# Substitutions in a minibinder against a Hymenobacter DUF3876 protein

A phenylalanine flanked by two glycines in a loop is the most distinctive residue of the site studied here. The target was a DUF3876 domain-containing protein from Hymenobacter, possibly one domain of it, and the binder was a helical minibinder of 64 residues. All structures and binding outcomes were computed, and no affinity measurement supports them.

Target sequence: MKSKLNQLLTAVAVLTMVLFTSCSSNSGTAQFLGEWQSVDSPERPHMTIQERGDNLTLLEGKKEYPLTYDKDNHKLTVNTGFGAMDIIYLDEKNHLLVSGEGEYTQVAK

Starting binder sequence: SNLEEAIKEFKEKVRKRIEEEKKEEKGPISNFAKSRIVKEVWEGFKDKIPEEKAREVLEEFKNQ

In silico complex, binder last:
């Protein structure tokens, strides 16, 4: 009966697959990523949201700003020192709503 | 008054910064950018201009 080696190899393979498939929980922020253009003022600099290490950043023009993810309210927040501006993803339109700025559409490649 | 003079100087510097950024971007700038500019300029006026006055100035530029 040689099934013990096969059981060990099977267990190692399953354990390896579990480690390989370890949780990638970016579902909370993935919809924000990309380059975005203002709907109402399309001539404005594009707003790019990108990953920088473990955090997200907002790039607008030549300036970068750290973003904070508010998981409970499903929004990003950027702080300019005079208050926070919120960024919300609008599922039905595939738009961002930026408080005080209006809606942004994703730039097609 | 000293406050009124400081506010005039502050507004002028904010206006110049906004115009410079408009030229750099070759178009209008966002209210997010205006808020950043006002905050940056206000750092040099903290001893003269209370924060709530600087926020009032920001709102003036947002309406333009």

In the starting model, that phenylalanine, target Phe82, was surrounded by Val38, Lys39 and Trp42 from the binder's second helix and Glu51, Ala54, Arg55 and Leu58 from its third. Binder Phe32 lay against target Leu58, Tyr65, Val78, Thr80 and Met85. The binder loop carrying Pro28 and Ser30 met target Glu43, Arg44 and Glu60. Each design was made from the current lead and compared with it, and all substitutions were in the binder.

## Design 1: Glu25 to Lys and Pro28 to Arg

This pair was predicted to impair binding. Glu25, in the first helix, had grazed target Pro45, Gly61 and Lys62, while Pro28 had rested on target Glu43 and Arg44. The variant could not be placed reliably on the target, so its contacts offered no explanation. The starting design remained the lead.

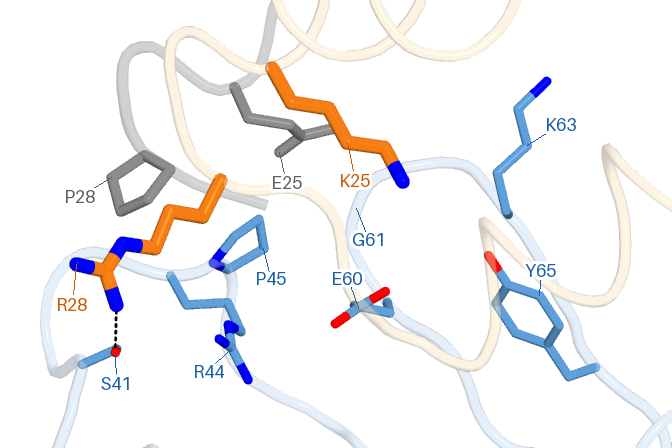
Glu25 to Lys and Pro28 to Arg near target Arg44, Pro45 and Gly61, with old side chains in gray, new ones in orange and target residues in blue. Here and below, any dashes link polar atoms that lie close in one sampled model; only those that persist from model to model count as bonds in the text.

## Design 2: Lys39 to Glu

Reversing this charge was predicted to improve binding greatly. Lys39 had lain against target Gly81 and Phe82, whereas Glu39 touched Phe82 and formed a hydrogen bond with its backbone. Binder Ser35 also reached Phe82, and binder Phe32 exchanged its contact with target Leu58 for one with Gly83. A carboxylate can accept a hydrogen bond from a backbone amide, which lysine cannot, so it may have suited this loop better. Glu39 was carried forward.

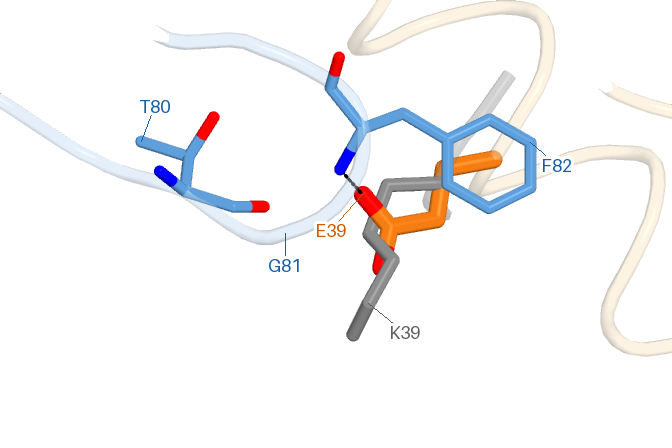
Lys39 to Glu beside target Thr80, Gly81 and Phe82.

## Design 3: Phe32 to Gln and Val38 to Phe

Together these substitutions were predicted to impair binding severely. Gln32 kept contact with target Tyr65 and Met85 and the backbone hydrogen bond to Glu101, but lost Val78, Thr80 and Gly83. Phe38 touched target Phe82, as valine had. Binder Arg55 gained a hydrogen bond to the Phe82 backbone, but Glu39 lost its own, and binder Ser35 and Glu51 lost contact with that residue. An underfilled pocket, crowding around Phe82, or both could have been responsible.

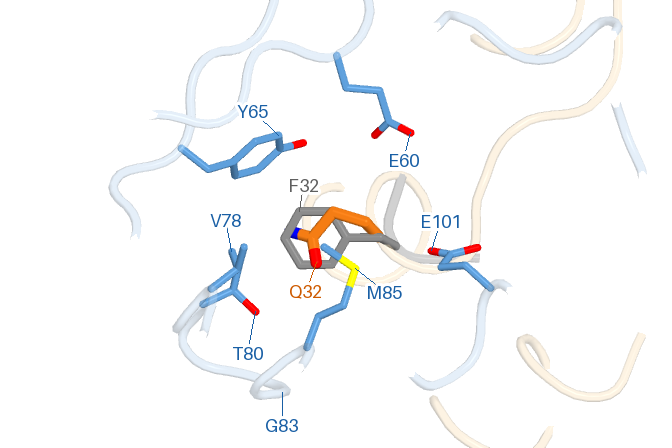
Phe32 to Gln among target Tyr65, Val78, Thr80, Met85 and Glu101.

## Design 4: Pro28 to Arg

Arginine alone at this loop position was predicted to impair binding markedly. Arg28 preserved the proline's contact with target Glu43 and added a salt bridge to it, while binder Ser30 lost contact with target Arg44. Proline restricts the backbone, and the new ion pair may have been poor compensation for a looser loop. Pro28 was retained.

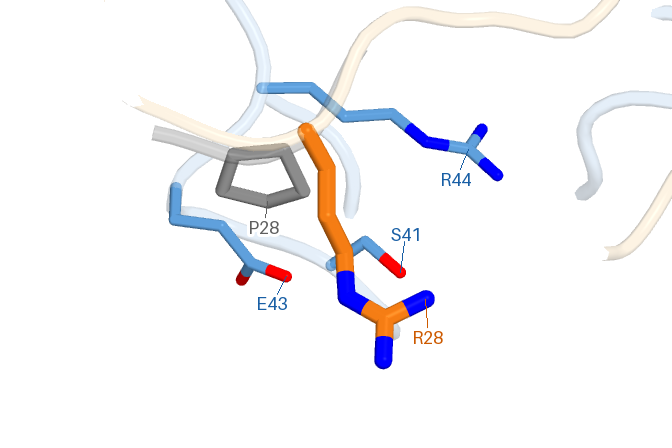
Pro28 to Arg beside target Ser41, Glu43 and Arg44.

## Design 5: Phe32 to Lys and Val38 to Ala

The combination was predicted to improve binding. Lys32 kept the phenylalanine's contacts with target Tyr65, Val78, Thr80 and Met85 and its backbone hydrogen bond to Glu101, giving up Gly83 but reaching Leu58. It also formed salt bridges with target Glu60 and Glu101 and a hydrogen bond with Tyr104. Lysine appeared well matched to this pocket, with a hydrocarbon stem for the nonpolar wall and a charged tip for the acidic groups.

Ala38 still touched target Phe82, although binder Ser35 no longer did. Binder Ser30 gained a hydrogen bond to target Glu101, binder Asn31 settled against the same residue, and binder Pro28 regained target Arg44. Neither substitution was tested alone, and both entered the new lead.

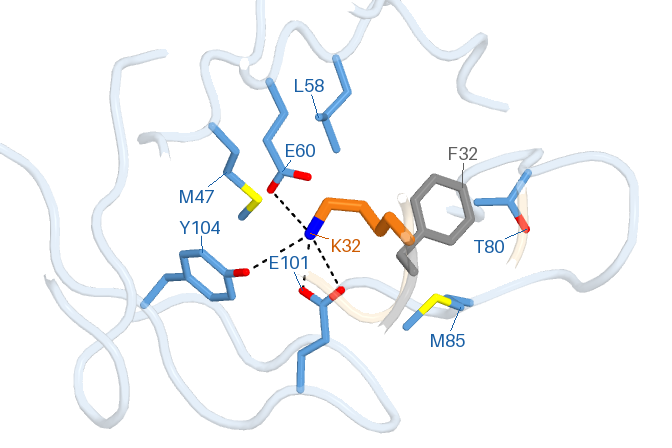
Phe32 to Lys among target Leu58, Glu60, Met85, Glu101 and Tyr104.

## Design 6: Glu25 to Ile and Ser30 to Met

These two nonpolar replacements were predicted to impair binding substantially, and no dependable model of the complex emerged. In the lead, Glu25 touched target Pro45, and Ser30 formed hydrogen bonds with target Glu60 and Glu101. A methionine side chain cannot donate such bonds, which offered a plausible but unproven explanation. The pair was dropped.

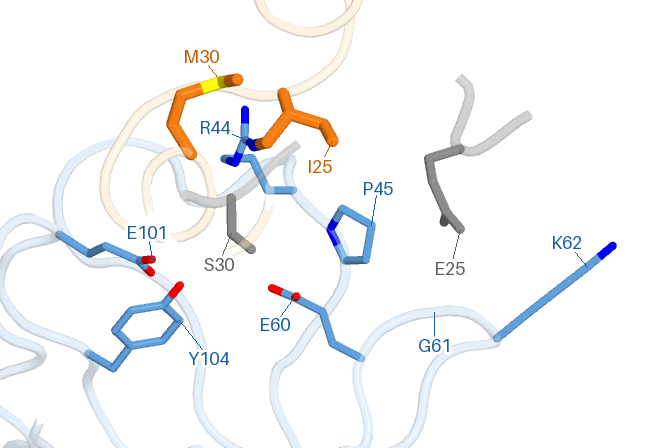
Glu25 to Ile and Ser30 to Met near target Pro45, Glu60 and Glu101.

## Design 7: Ser30 to Arg and Arg36 to Asp

This design was predicted to impair binding heavily. Arg36, in the second helix, had lain against target Lys63 and Tyr65 and formed a hydrogen bond with the tyrosine. Both substitutions looked complementary in charge, putting arginine near target Glu60 and Glu101 and aspartate near Lys63. The variant's position on the target was nevertheless uncertain. Arginine may have been too bulky for the serine's place, or aspartate too short to cover Tyr65.

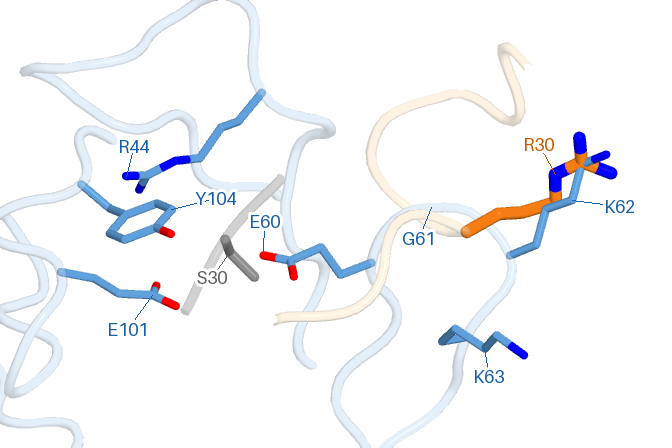
Ser30 to Arg, laid onto the earlier design's pose, near target Arg44, Glu60 and Glu101.

## Design 8: Asn31 to Asp and Lys32 to Arg

Changing these neighbors at the start of the second helix was predicted to impair binding sharply. Asn31 had formed a hydrogen bond with the backbone of target Gly100 and lain against Glu101, a salt-bridge partner of binder Lys32. Aspartate may have been repelled by that glutamate, and arginine may have fitted the pocket poorly. No trustworthy arrangement of the complex was obtained to distinguish these possibilities.

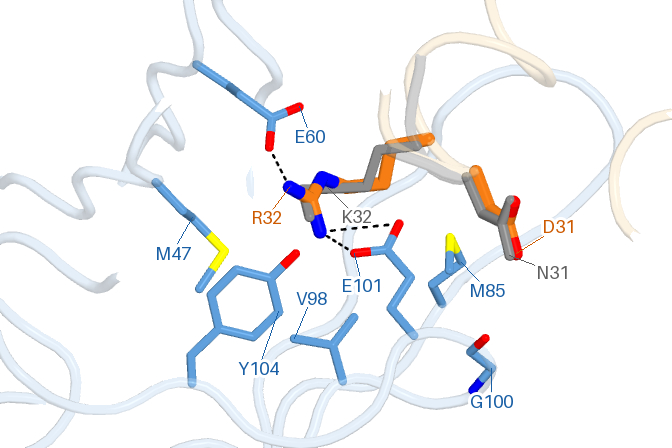
Asn31 to Asp and Lys32 to Arg near target Glu60, Gly100, Glu101 and Tyr104.

## Design 9: Ser30 to Gln and Glu39 to Phe

The two substitutions were predicted to impair binding. Gln30 still touched target Glu60 and Glu101, but formed hydrogen bonds with Arg44 and Tyr104 in place of the serine's bonds to the glutamates. Phe39 lay against target Gly81 and Phe82, just as Glu39 did in the lead, where its earlier backbone hydrogen bond was no longer seen. The cost may have come from the redirected bonds at position 30 or the lost charge at 39.

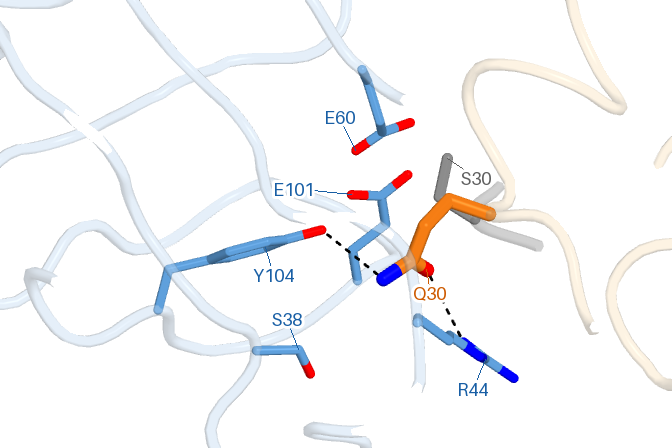
Ser30 to Gln among target Arg44, Glu60, Glu101 and Tyr104.

## Design 10: Lys32 to Leu and Arg36 to Val

Replacing both basic residues with aliphatic ones was predicted to impair binding. Leu32 touched target Tyr65, Gly83 and Met85 and kept the backbone bond to Glu101, but lacked the salt bridges and the bond to Tyr104. Val36 escaped the like charge of target Lys63, yet touched Tyr65 without bonding to it. Binder Pro28, Ser30 and Asn31 also lost contacts. Gains by binder Ser35 and Arg55 at target Phe82 and Gly81, respectively, apparently did not offset the weakened polar network.

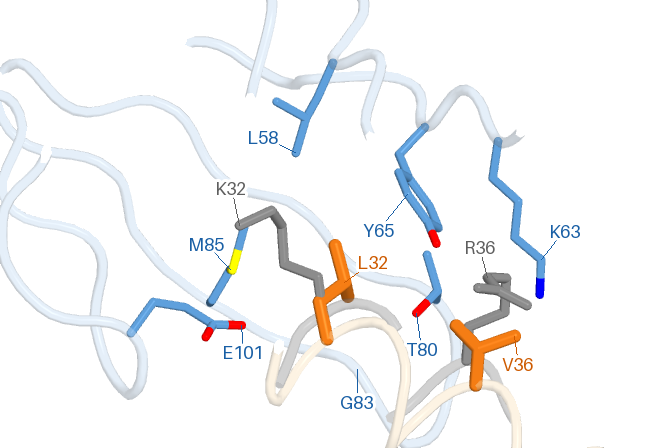
Lys32 to Leu and Arg36 to Val near target Lys63, Tyr65, Met85 and Glu101.

## Design 11: Lys32 to Arg

This conservative substitution was predicted to impair binding greatly. Arg32 kept the salt bridges to target Glu60 and Glu101 and most of the nonpolar contacts. It lost the contact with Thr80 and the hydrogen bond to Tyr104, and binder Ser30 lost its bond to Glu101. Positive charge was therefore insufficient, and the broad guanidinium group probably fitted less well than lysine's compact amine. This substitution could also have accounted for much of the outcome of design 8.

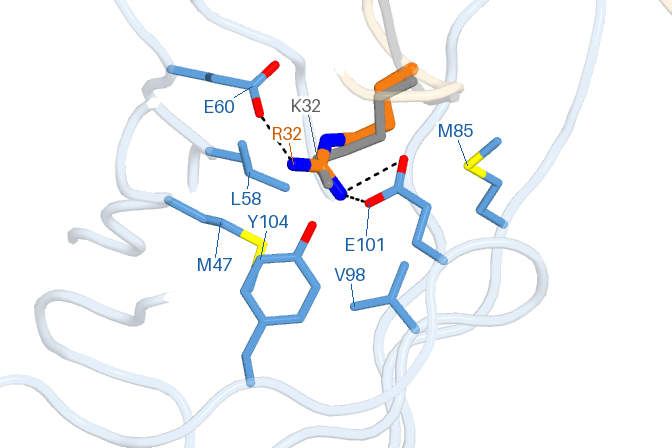
Lys32 to Arg among target Leu58, Glu60, Met85, Glu101 and Tyr104.

## Design 12: Ser30 to Asp and Glu39 to Tyr

Here the substitutions were predicted to impair binding. Asp30 touched target Arg44 and Glu101, but replaced the serine's hydrogen bonds with a negative charge close to Glu60 and Glu101. Binder Pro28 lost contact with target Arg44. Tyr39 met the same target residues as the glutamate, Gly81 and Phe82. Repulsion at position 30 was a likely contributor, although the effect of the tyrosine was not isolated.

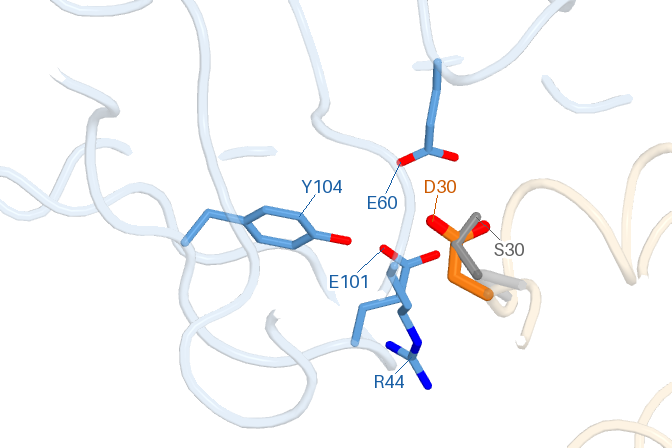
Ser30 to Asp beside target Arg44, Glu60, Glu101 and Tyr104.

## Design 13: Asn31 to Gln

Lengthening this amide was predicted to leave binding essentially unchanged. Gln31 kept its contact and backbone hydrogen bond with target Glu101 but lost the bond to the Gly100 backbone. Binder Ser30 again lost its bond to Glu101. Neither lost bond appeared essential, and the lead kept Asn31.

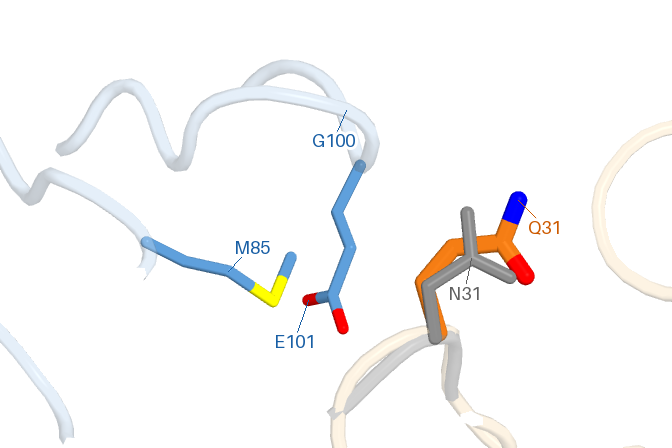
Asn31 to Gln beside target Met85, Gly100 and Glu101.

## Design 14: Glu39 to Asp

Predicted binding was about the same with the shorter acid. Asp39 lay against target Gly81 and Phe82, as Glu39 did. Together with design 2, this suggested that acidity, or the absence of lysine, mattered more than length, although the contacts showed no charged partner to explain the preference. Glu39 stayed in the lead.

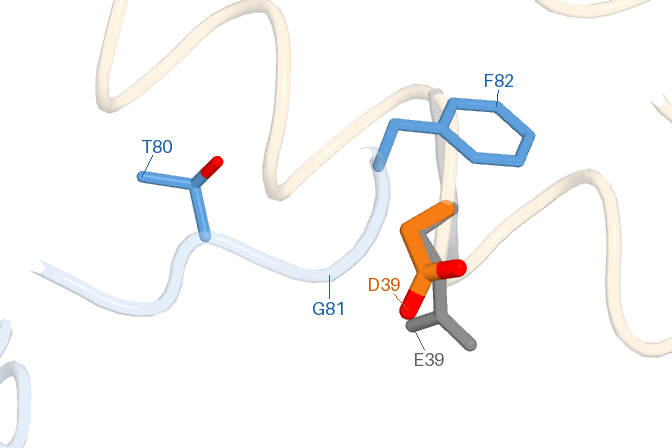
Glu39 to Asp beside target Thr80, Gly81 and Phe82.

## Design 15: Lys32 to Ser and Trp42 to Tyr

Introducing these smaller side chains was predicted to impair binding severely, and the binder could not be positioned with confidence. Serine lacked the length and charge with which Lys32 had spanned the pocket to target Glu60 and Glu101. Tyrosine offered less surface than Trp42 for target Phe82. Either change could have contributed, and neither was kept.

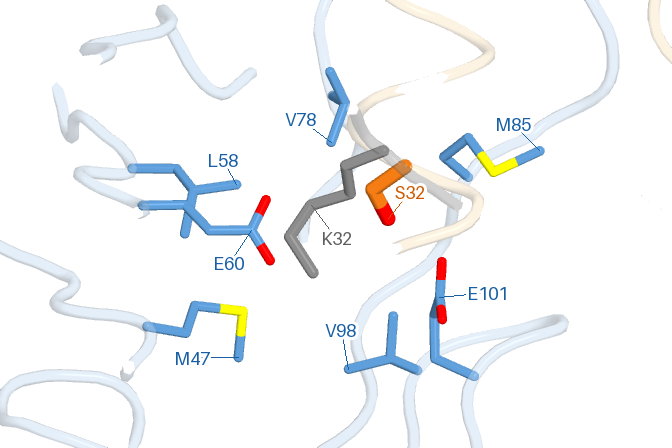
Lys32 to Ser among target Leu58, Glu60, Val78, Met85 and Glu101.

## Design 16: Glu25 to Val and Ser35 to Gly

This pair was predicted to improve binding. Val25 kept the contact with target Pro45, presenting a nonpolar side chain to the proline ring. Gly35 gave up the serine's hydrogen bond to target Thr80 and only brushed Thr80, Gly81 and Phe82, while binder Pro28 lost contact with target Arg44. These changes did not readily explain the gain. Glycine may have let the helix approach the target loop more closely, consistent with a backbone hydrogen bond between binder Arg36 and target Thr80 in the resulting model. Both substitutions were carried forward, their separate effects unknown.

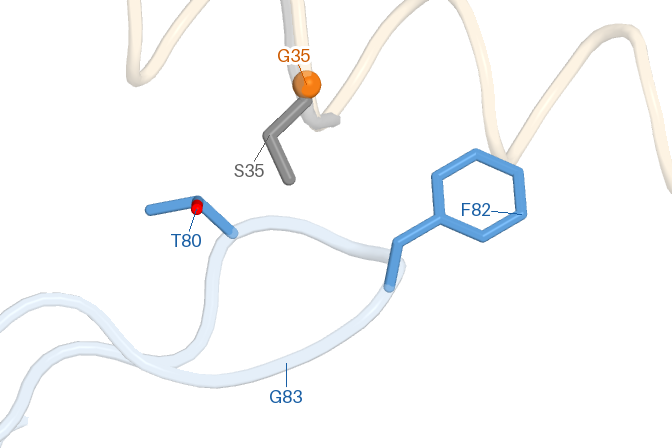
Ser35 to Gly beside target Thr80, Phe82 and Gly83.

## The final design

Design 16 was the best overall, with a confidently modelled interface and much better predicted binding than the start. It carried Glu25 to Val, Phe32 to Lys, Ser35 to Gly, Val38 to Ala and Lys39 to Glu.

Final binder sequence: SNLEEAIKEFKEKVRKRIEEEKKEVKGPISNKAKGRIAEEVWEGFKDKIPEEKAREVLEEFKNQ

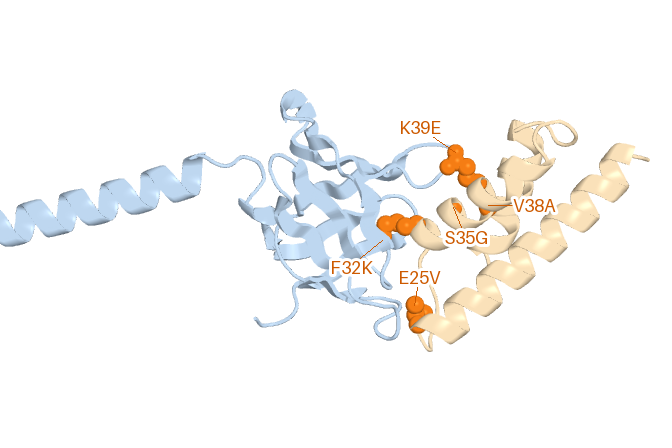
The final complex, with the target in pale blue, the binder in pale orange and the side chains that differ from the start as orange spheres.

## What the predictions favored at this site

Two regions carried the modelled interface. Target Phe82 was enclosed by binder Ala38, Glu39, Trp42, Glu51, Ala54, Arg55 and Leu58. Here the predictions favored an acid of either length at position 39, the only position where a single substitution improved predicted binding. Small residues at 35 and 38 were also favored, though only as members of pairs.

The second region was the pocket lined by target Leu58, Tyr65, Val78 and Met85 and bordered by Glu60, Glu101 and Tyr104. It favored lysine at binder position 32, with a slender stem and a compact positive tip. Around it, the best design had the small hydrogen-bond donor Ser30, Arg36 against target Tyr65, the rigid Pro28 at target Glu43 and Val25 against target Pro45. Either amide was tolerated at position 31.

The predictions most directly disfavored arginine at 28 or 32, despite its salt bridges, and lysine at 39. Larger or acidic residues at 30, shorter side chains than lysine at 32 or arginine at 36, aromatics at 38 or 39, and tyrosine at 42 appeared only in pairs predicted to impair binding, so the case against each was less certain.